# Antibody substitutions against nucleoid-associated protein CFK52_01580

The target is CFK52_01580, a nucleoid-associated protein from Chloracidobacterium. The site spans a glycine-rich loop, neighbouring strands and helical segments that mix charged and nonpolar side chains.

Target sequence: MKLPGLDRLPGFERAMEQMQQKQEEMKRALESARCEGASGGGMVRVTVNGLKQVISVKLDPEALSDKEMLEALIVAAVNEAGRRADEATQQQMQQQMSGLLGNLKIPGMS

The binder is an antibody Fv with a heavy and a light chain. Residues are numbered sequentially along each chain.

Starting design: VH: QVQLVQSGAEVKKPGASVKVSCKGSGYTFTDSYIHWVRQAPGQRLEWIGEIYPKSGDTYYNQKFKGRVTLTVDISASTAYMELSSLRSEDTAVYYCARLEDLKKFLFTLGVWGQGTLVTVSS VL: DVVMTQSPLSLPVTPGEPASISCRSSQSLEFLKRFIVLNWYLQKPGQSPQLLIYGASNRFSGVPDRFSGSGSGTDFTLKISRVEAEDVGVYYCMQYYLMPITFGQGTKVEIK

Backbone model:
Amino acid sequence: MKLPGLDRLPGFERAMEQMQQKQEEMKRALESARCEGASGGGMVRVTVNGLKQVISVKLDPEALSDKEMLEALIVAAVNEAGRRADEATQQQMQQQMSGLLGNLKIPGMS
Amino acid sequence: QVQLVQSGAEVKKPGASVKVSCKGSGYTFTDSYIHWVRQAPGQRLEWIGEIYPKSGDTYYNQKFKGRVTLTVDISASTAYMELSSLRSEDTAVYYCARLEDLKKFLFTLGVWGQGTLVTVSS
Amino acid sequence: DVVMTQSPLSLPVTPGEPASISCRSSQSLEFLKRFIVLNWYLQKPGQSPQLLIYGASNRFSGVPDRFSGSGSGTDFTLKISRVEAEDVGVYYCMQYYLMPITFGQGTKVEIK
Repeated sequence: MKLPGLDRLPGFERAMEQMQQKQEEMKRALESARCEGASGGGMVRVTVNGLKQVISVKLDPEALSDKEMLEALIVAAVNEAGRRADEATQQQMQQQMSGLLGNLKIPGMS
Repeated sequence: QVQLVQSGAEVKKPGASVKVSCKGSGYTFTDSYIHWVRQAPGQRLEWIGEIYPKSGDTYYNQKFKGRVTLTVDISASTAYMELSSLRSEDTAVYYCARLEDLKKFLFTLGVWGQGTLVTVSS
Repeated sequence: DVVMTQSPLSLPVTPGEPASISCRSSQSLEFLKRFIVLNWYLQKPGQSPQLLIYGASNRFSGVPDRFSGSGSGTDFTLKISRVEAEDVGVYYCMQYYLMPITFGQGTKVEIK
């Protein structure tokens, strides 16, 4: 979407392309990140990416002996992996915003 | 009777590595997780990580990320903890401990090694 | 990480008197109103830690019945009904519900 009048500024299209490129780089970085949560002394381990998509679940065979306990441990591990992914995402967003602000220049403005 | 016997005390310089051994006896070594815990002078117990000897699967405390490696030698019934890039704050007694299943999902570190003092000094 | 906070950090006691140690976790260690993943350990002078209580309230085999554990959610208590000289040492609570495993600061029990 173009804002009225901004498409006539020199370098506006380059600035928008840089922003779009940085957004795509951030998404790829988040998708490639791996965060692990573990519960029950390590018997349940869950890995998510930076978007909190579940990549893998690993269960120790002894975790299968009590269904209710296993279910509770899975919930705990998923939530912990998600918390760690949120922390990693916050750091990535801060780095990306700093780089974006440093590279963004709108020619002709002031 | 179940026993964990650790290697002797070590003195290291900053930047070096240390490898502590923990030999298990009196049980089937591959049946139980081995955990590593340390205690700096006057400080609380701090968990380092765990290893399952049958599979070699490990899980580490992120505080030690990139500096700790846990391994096993099944034929020797021995677990190892290697800590690299040592700093003065790594001075501590290092323990191995065996995970015990007391009841379904009520686990404990029930059998502990005698501890290994690692001193890191310049 | 789950933060475990013990109180008091130092507990001088008179032999024969009761003692009470508090442990608080930064998040609940109780799930499905039946799972409590908290242990208590005693580290006597010059020794490795030894298990006293598992699952918040279950005495480990060989532990005298003067030791008892209670609590739920985030608040846990270890009680010694009559302190004896062999009970001196540092007491730690430990959680293993969420990794990494974490311990309290320790409560040093000593004879005054």

All structures and binding effects described here are computed, and none has been measured. Each mutant is made from and compared with the template, meaning the best design so far.

## The heavy-chain loops and light CDR3

What does heavy E50S/K104L do?

Prediction: The mutant scores far below the template. In the template, heavy Glu50 only grazes target Gly41 and Gly42, and heavy Lys104 brushes target Ser65 and Asp66. The mutant cannot be placed reliably on the target. Both substitutions remove a charge, but such faint contacts do not explain so large a drop.

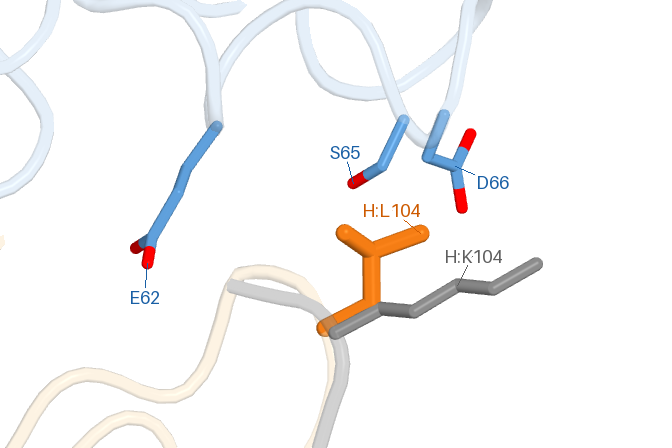
Heavy K104L is overlaid on the template's pose near target Glu62, Ser65 and Asp66, with the old side chain gray, the new one orange and target residues blue. The close-ups each come from a single predicted structure, whose polar contacts are dashed; the discussion ignores those that don't recur across predictions.

How does heavy Y33F fare together with light M99T?

Prediction: Predicted affinity falls sharply, and no dependable binding mode emerges. Heavy Tyr33 hydrogen-bonds to target Asp60, and phenylalanine lacks its hydroxyl. Light Met99 lies against target Ala38, Gly41 and Gly42, a surface that the short, branched threonine may cover poorly. Either loss could be responsible.

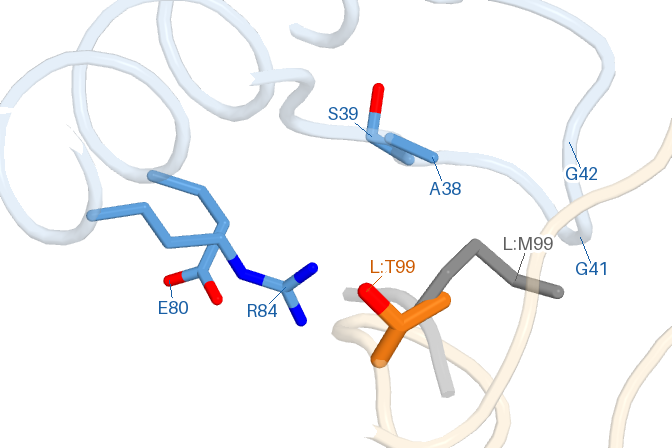
Light M99T is shown with target Ala38, Gly41, Gly42 and Arg84.

What follows from heavy F105L with light P100I?

Prediction: The pair is expected to hurt greatly. Heavy Phe105 rests among target Met43, Ala63, Asp66, Met69 and Leu73, while light Pro100 just reaches target Arg84. Leucine offers less surface than the ring, and replacing proline may reshape light CDR3. The mutant's placement is uncertain, and the two effects cannot be separated.

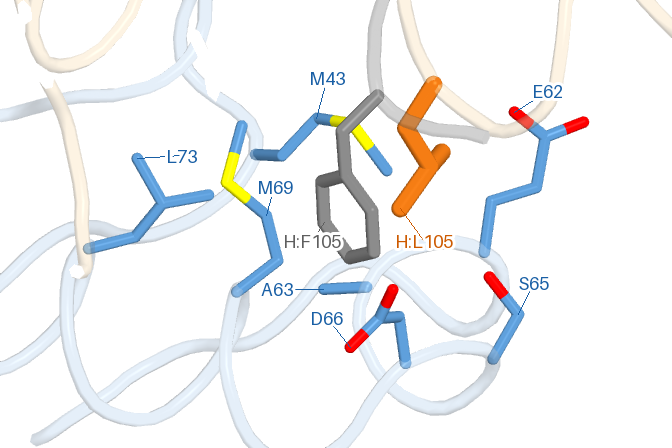
Heavy F105L is laid onto the template's pose among target Met43, Ala63, Asp66, Met69 and Leu73.

## Light CDR1 and heavy CDR2

What is the effect of light R34F?

Prediction: This substitution is predicted to impair binding severely. Light Arg34 forms salt bridges with target Asp66 and Glu68. Phenylalanine cannot pair with either carboxylate, and no convincing complex is modelled with it. This acidic patch probably needs a positive partner.

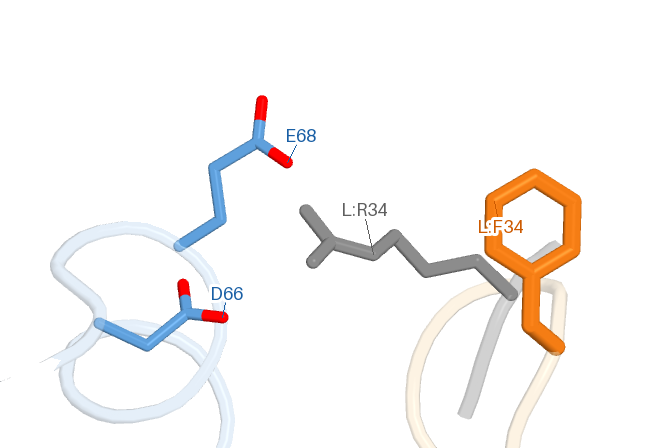
Light R34F appears beside target Asp66 and Glu68.

What happens with heavy Y59M plus light R34S?

Prediction: The mutant underperforms in silico by a wide margin and has no well-defined position on the target. Serine, like phenylalanine, removes the charge facing target Asp66 and Glu68. Methionine also replaces the heavy Tyr59 ring that covers target Glu36, Ala38 and Arg45, so it may share the blame.

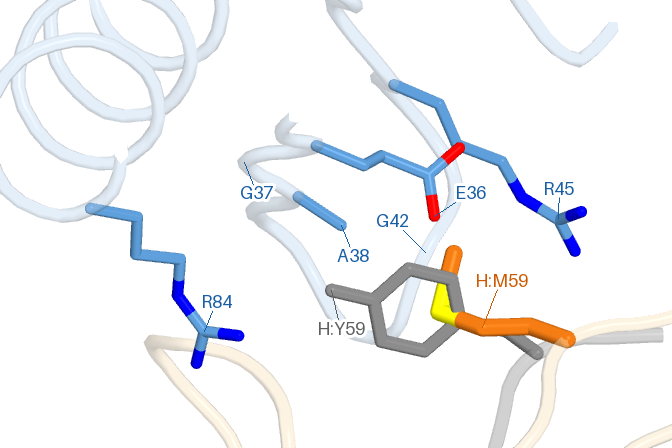
Heavy Y59M is shown with target Glu36, Gly37, Ala38 and Arg45.

## Around the glycine-rich loop

How does light M99W compare with the template?

Prediction: It scores far below the template. Light Met99 fits against target Ala38, Gly41 and Gly42, and its main chain hydrogen-bonds to the backbone of target Ala38 and to target Arg84. The tryptophan mutant yields no trustworthy arrangement. Its fused rings may be too bulky where the two backbones approach so closely.

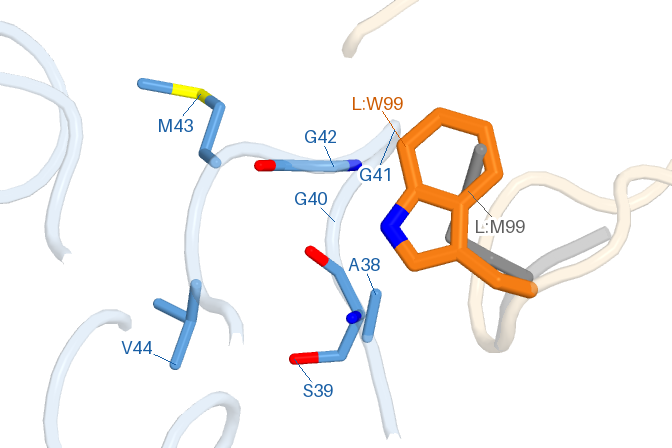
Light M99W is superimposed on the template's pose beside target Ala38 through Val44.

What does light Y96S/M99L do?

Prediction: Predicted affinity holds about level, and the template stays. Light Leu99 reproduces the contacts of methionine. Light Ser96 gives up tyrosine's packing against target Gly41 but keeps the hydrogen bond between their backbones, which needs no particular side chain. Elsewhere, heavy Tyr33 loses its packing with target Asp60, as does heavy Phe105 with target Ala63 and Leu73, at no evident net cost.

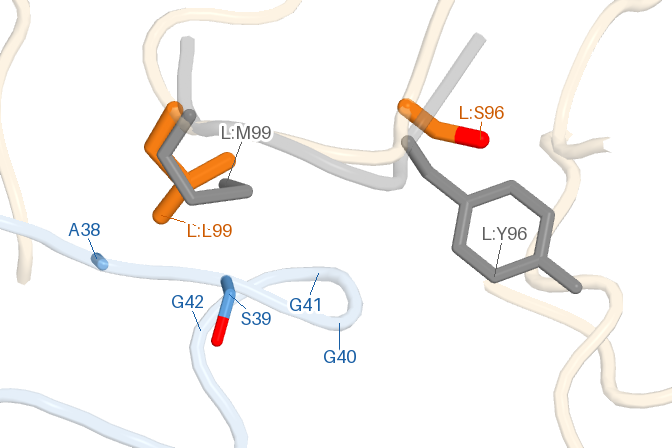
Light Y96S/M99L is shown along target Ala38 through Gly42.

What comes of heavy F107R with light V37W?

Prediction: The mutant outperforms the template in silico, and both substitutions are carried forward. Heavy Phe107 touches only target Met43. Arginine instead lies against target Gly41, hydrogen-bonds to its backbone and forms salt bridges with target Asp60 and Glu62. Light Val37 makes no lasting contact, whereas tryptophan reaches target Gly40.

The surroundings shift too. Target Arg45 trades a hydrogen bond with heavy Thr58 for one with heavy Tyr33. Heavy Phe105 gains a main-chain bond to target Glu62 and loses its packing with target Ala63 and Leu73. Charge pairing and fuller coverage of the loop are both plausible causes of the gain, but neither substitution is tested alone.

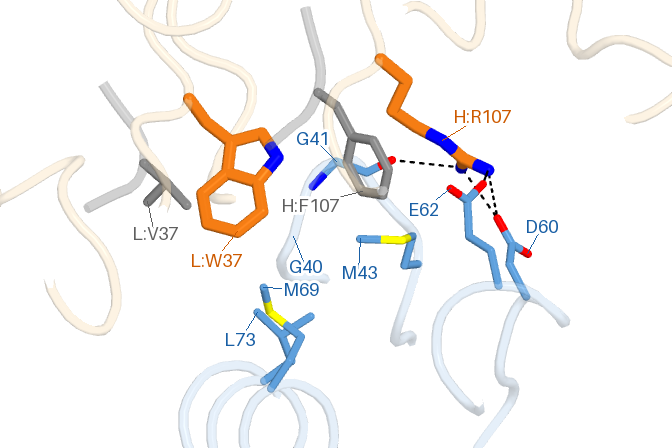
Heavy F107R and light V37W are shown with target Gly40, Gly41, Met43, Asp60 and Glu62.

How does heavy R107F fare alongside light L98Y?

Prediction: Predicted affinity falls steeply, and the bound arrangement becomes uncertain. Phenylalanine cannot make the salt bridges of heavy Arg107 to target Asp60 and Glu62. Light Leu98 sits against target Ser39 and Glu80, where tyrosine might be crowded. The starting design also has heavy Phe107 and forms a modelled interface, so the reversion may not be the whole explanation.

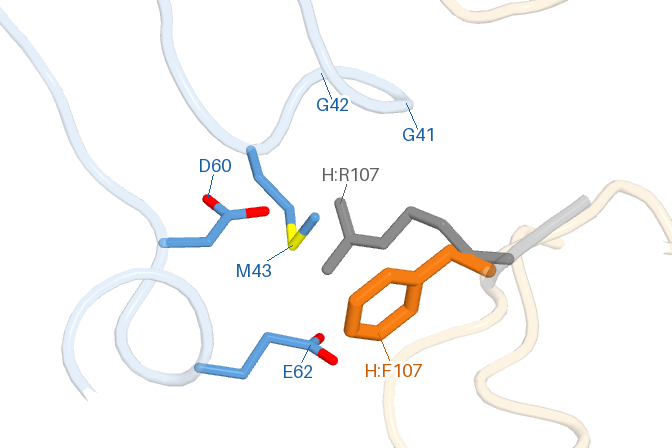
Heavy R107F is overlaid on the template's pose near target Gly41, Met43, Asp60 and Glu62.

What is the effect of light Y96N?

Prediction: The mutant scores about even with the template and is not kept. Light Tyr96 packs against target Gly41 and bonds to its backbone through both side chain and main chain. Asparagine retains only the main-chain bond. As with serine, the ring appears dispensable.

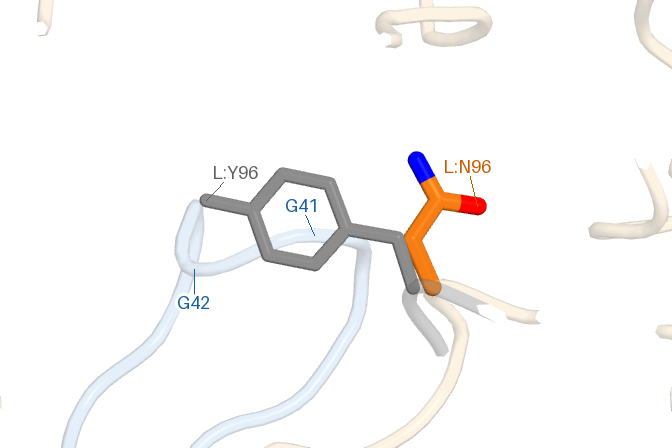
Light Y96N appears next to target Gly41 and Gly42.

What happens with heavy D57N/R107G?

Prediction: These substitutions are predicted to impair binding greatly, leaving no reliable model of the complex. Asparagine removes the charge that pairs heavy Asp57 with target Lys58. Glycine removes the entire side chain that reaches target Gly41, Asp60 and Glu62. Lost charge pairing is a reasonable inference, although each position's share is unknown.

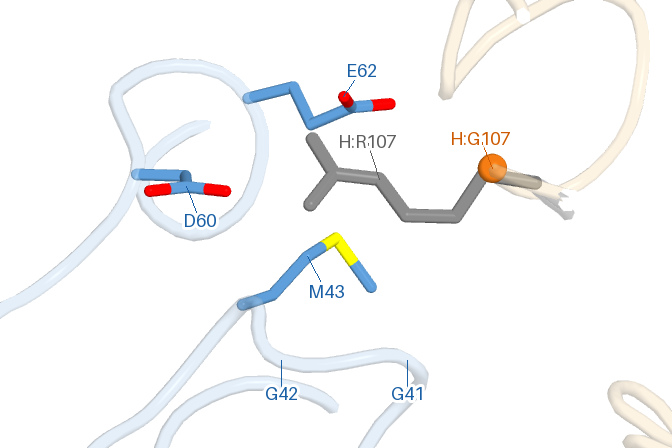
Heavy R107G is laid onto the template's pose with target Gly41, Met43, Asp60 and Glu62.

How does light Y96N/M99F compare with the template?

Prediction: Predicted affinity rises, and this mutant becomes the template. Before the change, light Met99 packs only against target Ala38. Phenylalanine also covers target Gly41 and Gly42 and keeps the backbone bond to target Ala38, though not the bond to target Arg84. Light Asn96 retains the main-chain bond and packing with target Gly41. Heavy Tyr59 gains contact with target Gly37, while heavy Glu50 loses a salt bridge to target Arg45.

Because light Y96N alone makes little difference, M99F probably supplies the gain, at least alongside light Asn96. Glycines leave their backbone exposed, and a single flat ring may cover it well without the bulk of tryptophan.

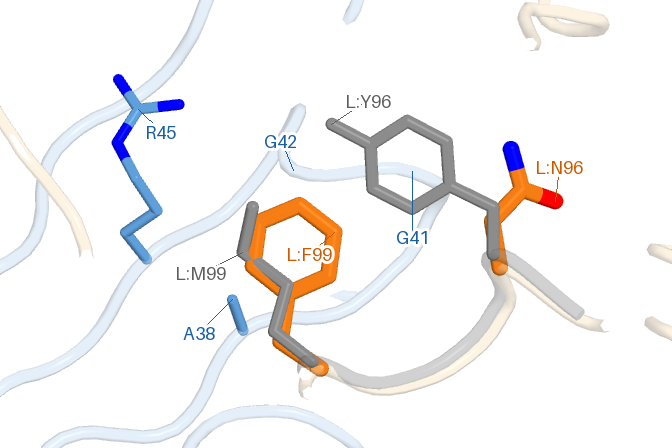
Light Y96N/M99F is shown with target Ala38, Gly41, Gly42 and Arg45.

## The tip of heavy CDR3

What does heavy K104R/F105G do?

Prediction: Predicted binding is essentially unchanged, so the template stays. Heavy Lys104 only skims target Glu62 and Ser65, and arginine finds no steady partner. Heavy Phe105 contacts target Met43, Glu62, Asp66 and Met69, while glycine scarcely reaches target Met43 and Met69. Heavy Asp101 gains contact with target Glu62, but packing is lost between heavy Tyr59 and target Gly37 and between light Phe31 and target Met69.

The contacts do not explain why losing the ring costs so little. The result does suggest that light P100I contributes to the drop seen with heavy F105L.

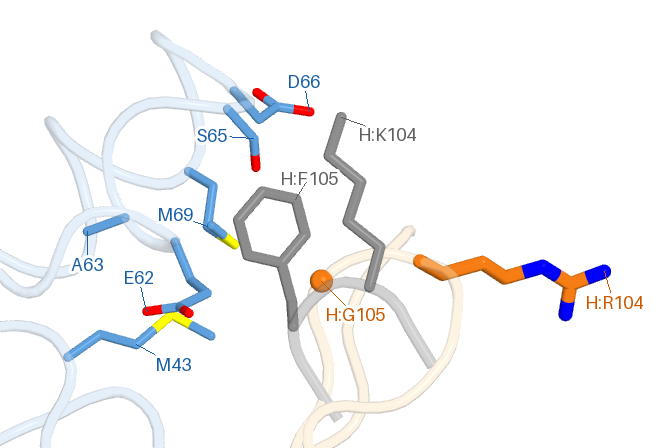
Heavy K104R/F105G is shown with target Met43, Glu62, Ser65, Asp66 and Met69.

## Heavy CDR2 and light CDR3

What follows from heavy Y59F with light L98T?

Prediction: The pair is expected to hurt. Heavy Phe59 keeps tyrosine's packing but lacks the hydroxyl that bonds to the target backbone along Glu36, Gly37 and Ala38. Light Thr98 exchanges leucine's packing against target Ser39 and Glu80 for a hydrogen bond to the backbone of target Ala38.

Light CDR3 also loses the Phe99 backbone bond to target Ala38 and the packing of its Asn96 and Tyr97. New contacts from heavy Tyr33 and Glu50 to target Arg45 apparently do not compensate. Either substitution could drive the decline.

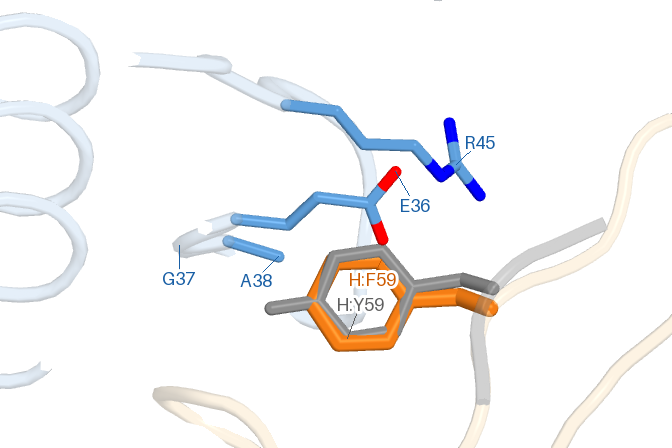
Heavy Y59F appears beside target Glu36, Gly37, Ala38 and Arg45.

What is the effect of light Y97I?

Prediction: It is predicted to improve binding and is carried forward. Isoleucine keeps the main-chain bond to target Gly40 and gives up tyrosine's contact with target Ala76. Light Phe31 now reaches that alanine, heavy Phe105 regains target Leu73, and heavy Glu50 again pairs with target Arg45. Isoleucine adds no contact itself, so the smaller side chain may act by letting its neighbours settle closer.

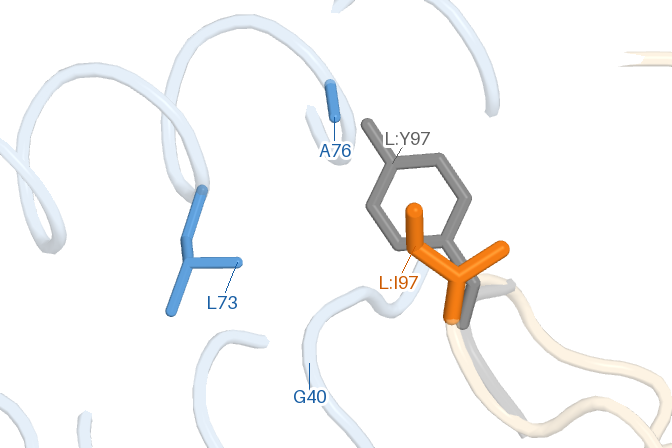
Light Y97I is shown with target Gly40, Leu73 and Ala76.

## The whole interface

The best design carries heavy F107R and light V37W/Y96N/Y97I/M99F. It scores far above the starting design, and its interface is modelled with confidence.

Final design: VH: QVQLVQSGAEVKKPGASVKVSCKGSGYTFTDSYIHWVRQAPGQRLEWIGEIYPKSGDTYYNQKFKGRVTLTVDISASTAYMELSSLRSEDTAVYYCARLEDLKKFLRTLGVWGQGTLVTVSS VL: DVVMTQSPLSLPVTPGEPASISCRSSQSLEFLKRFIWLNWYLQKPGQSPQLLIYGASNRFSGVPDRFSGSGSGTDFTLKISRVEAEDVGVYYCMQNILFPITFGQGTKVEIK

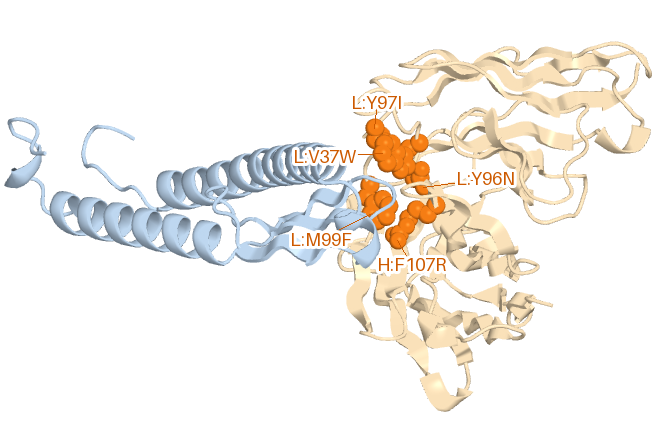
The final complex is shown with the target pale blue, the binder pale orange and the side chains that differ from the start as orange spheres.

The predictions favor close coverage of the target's glycine-rich loop. Light positions 96, 97 and 99 bond backbone to backbone with target Gly41, Gly40 and Ala38, respectively. Light 96 tolerates small polar residues, light 97 does better with isoleucine than tyrosine, and light 99 suits phenylalanine, with methionine or leucine workable. Light Trp37 extends the coverage, though its benefit is seen only together with heavy Arg107.

Around the loop, the predictions favor complementary charges: light Arg34 facing target Asp66 and Glu68, heavy Arg107 facing target Asp60, and heavy Asp57 facing target Lys58. Of these, only light Arg34 is tested alone. Nonpolar light Phe31, Leu32 and Phe35 cover the helix around target Met69 but are never varied, while heavy Phe105 seems less important than its contacts imply.

The clearest things to avoid are tryptophan at light 99 and loss of the positive charge at light 34. On the weaker evidence of paired substitutions, the predictions also favor keeping heavy Glu50, the hydroxyls of heavy Tyr33 and Tyr59, and light Leu98 and Pro100.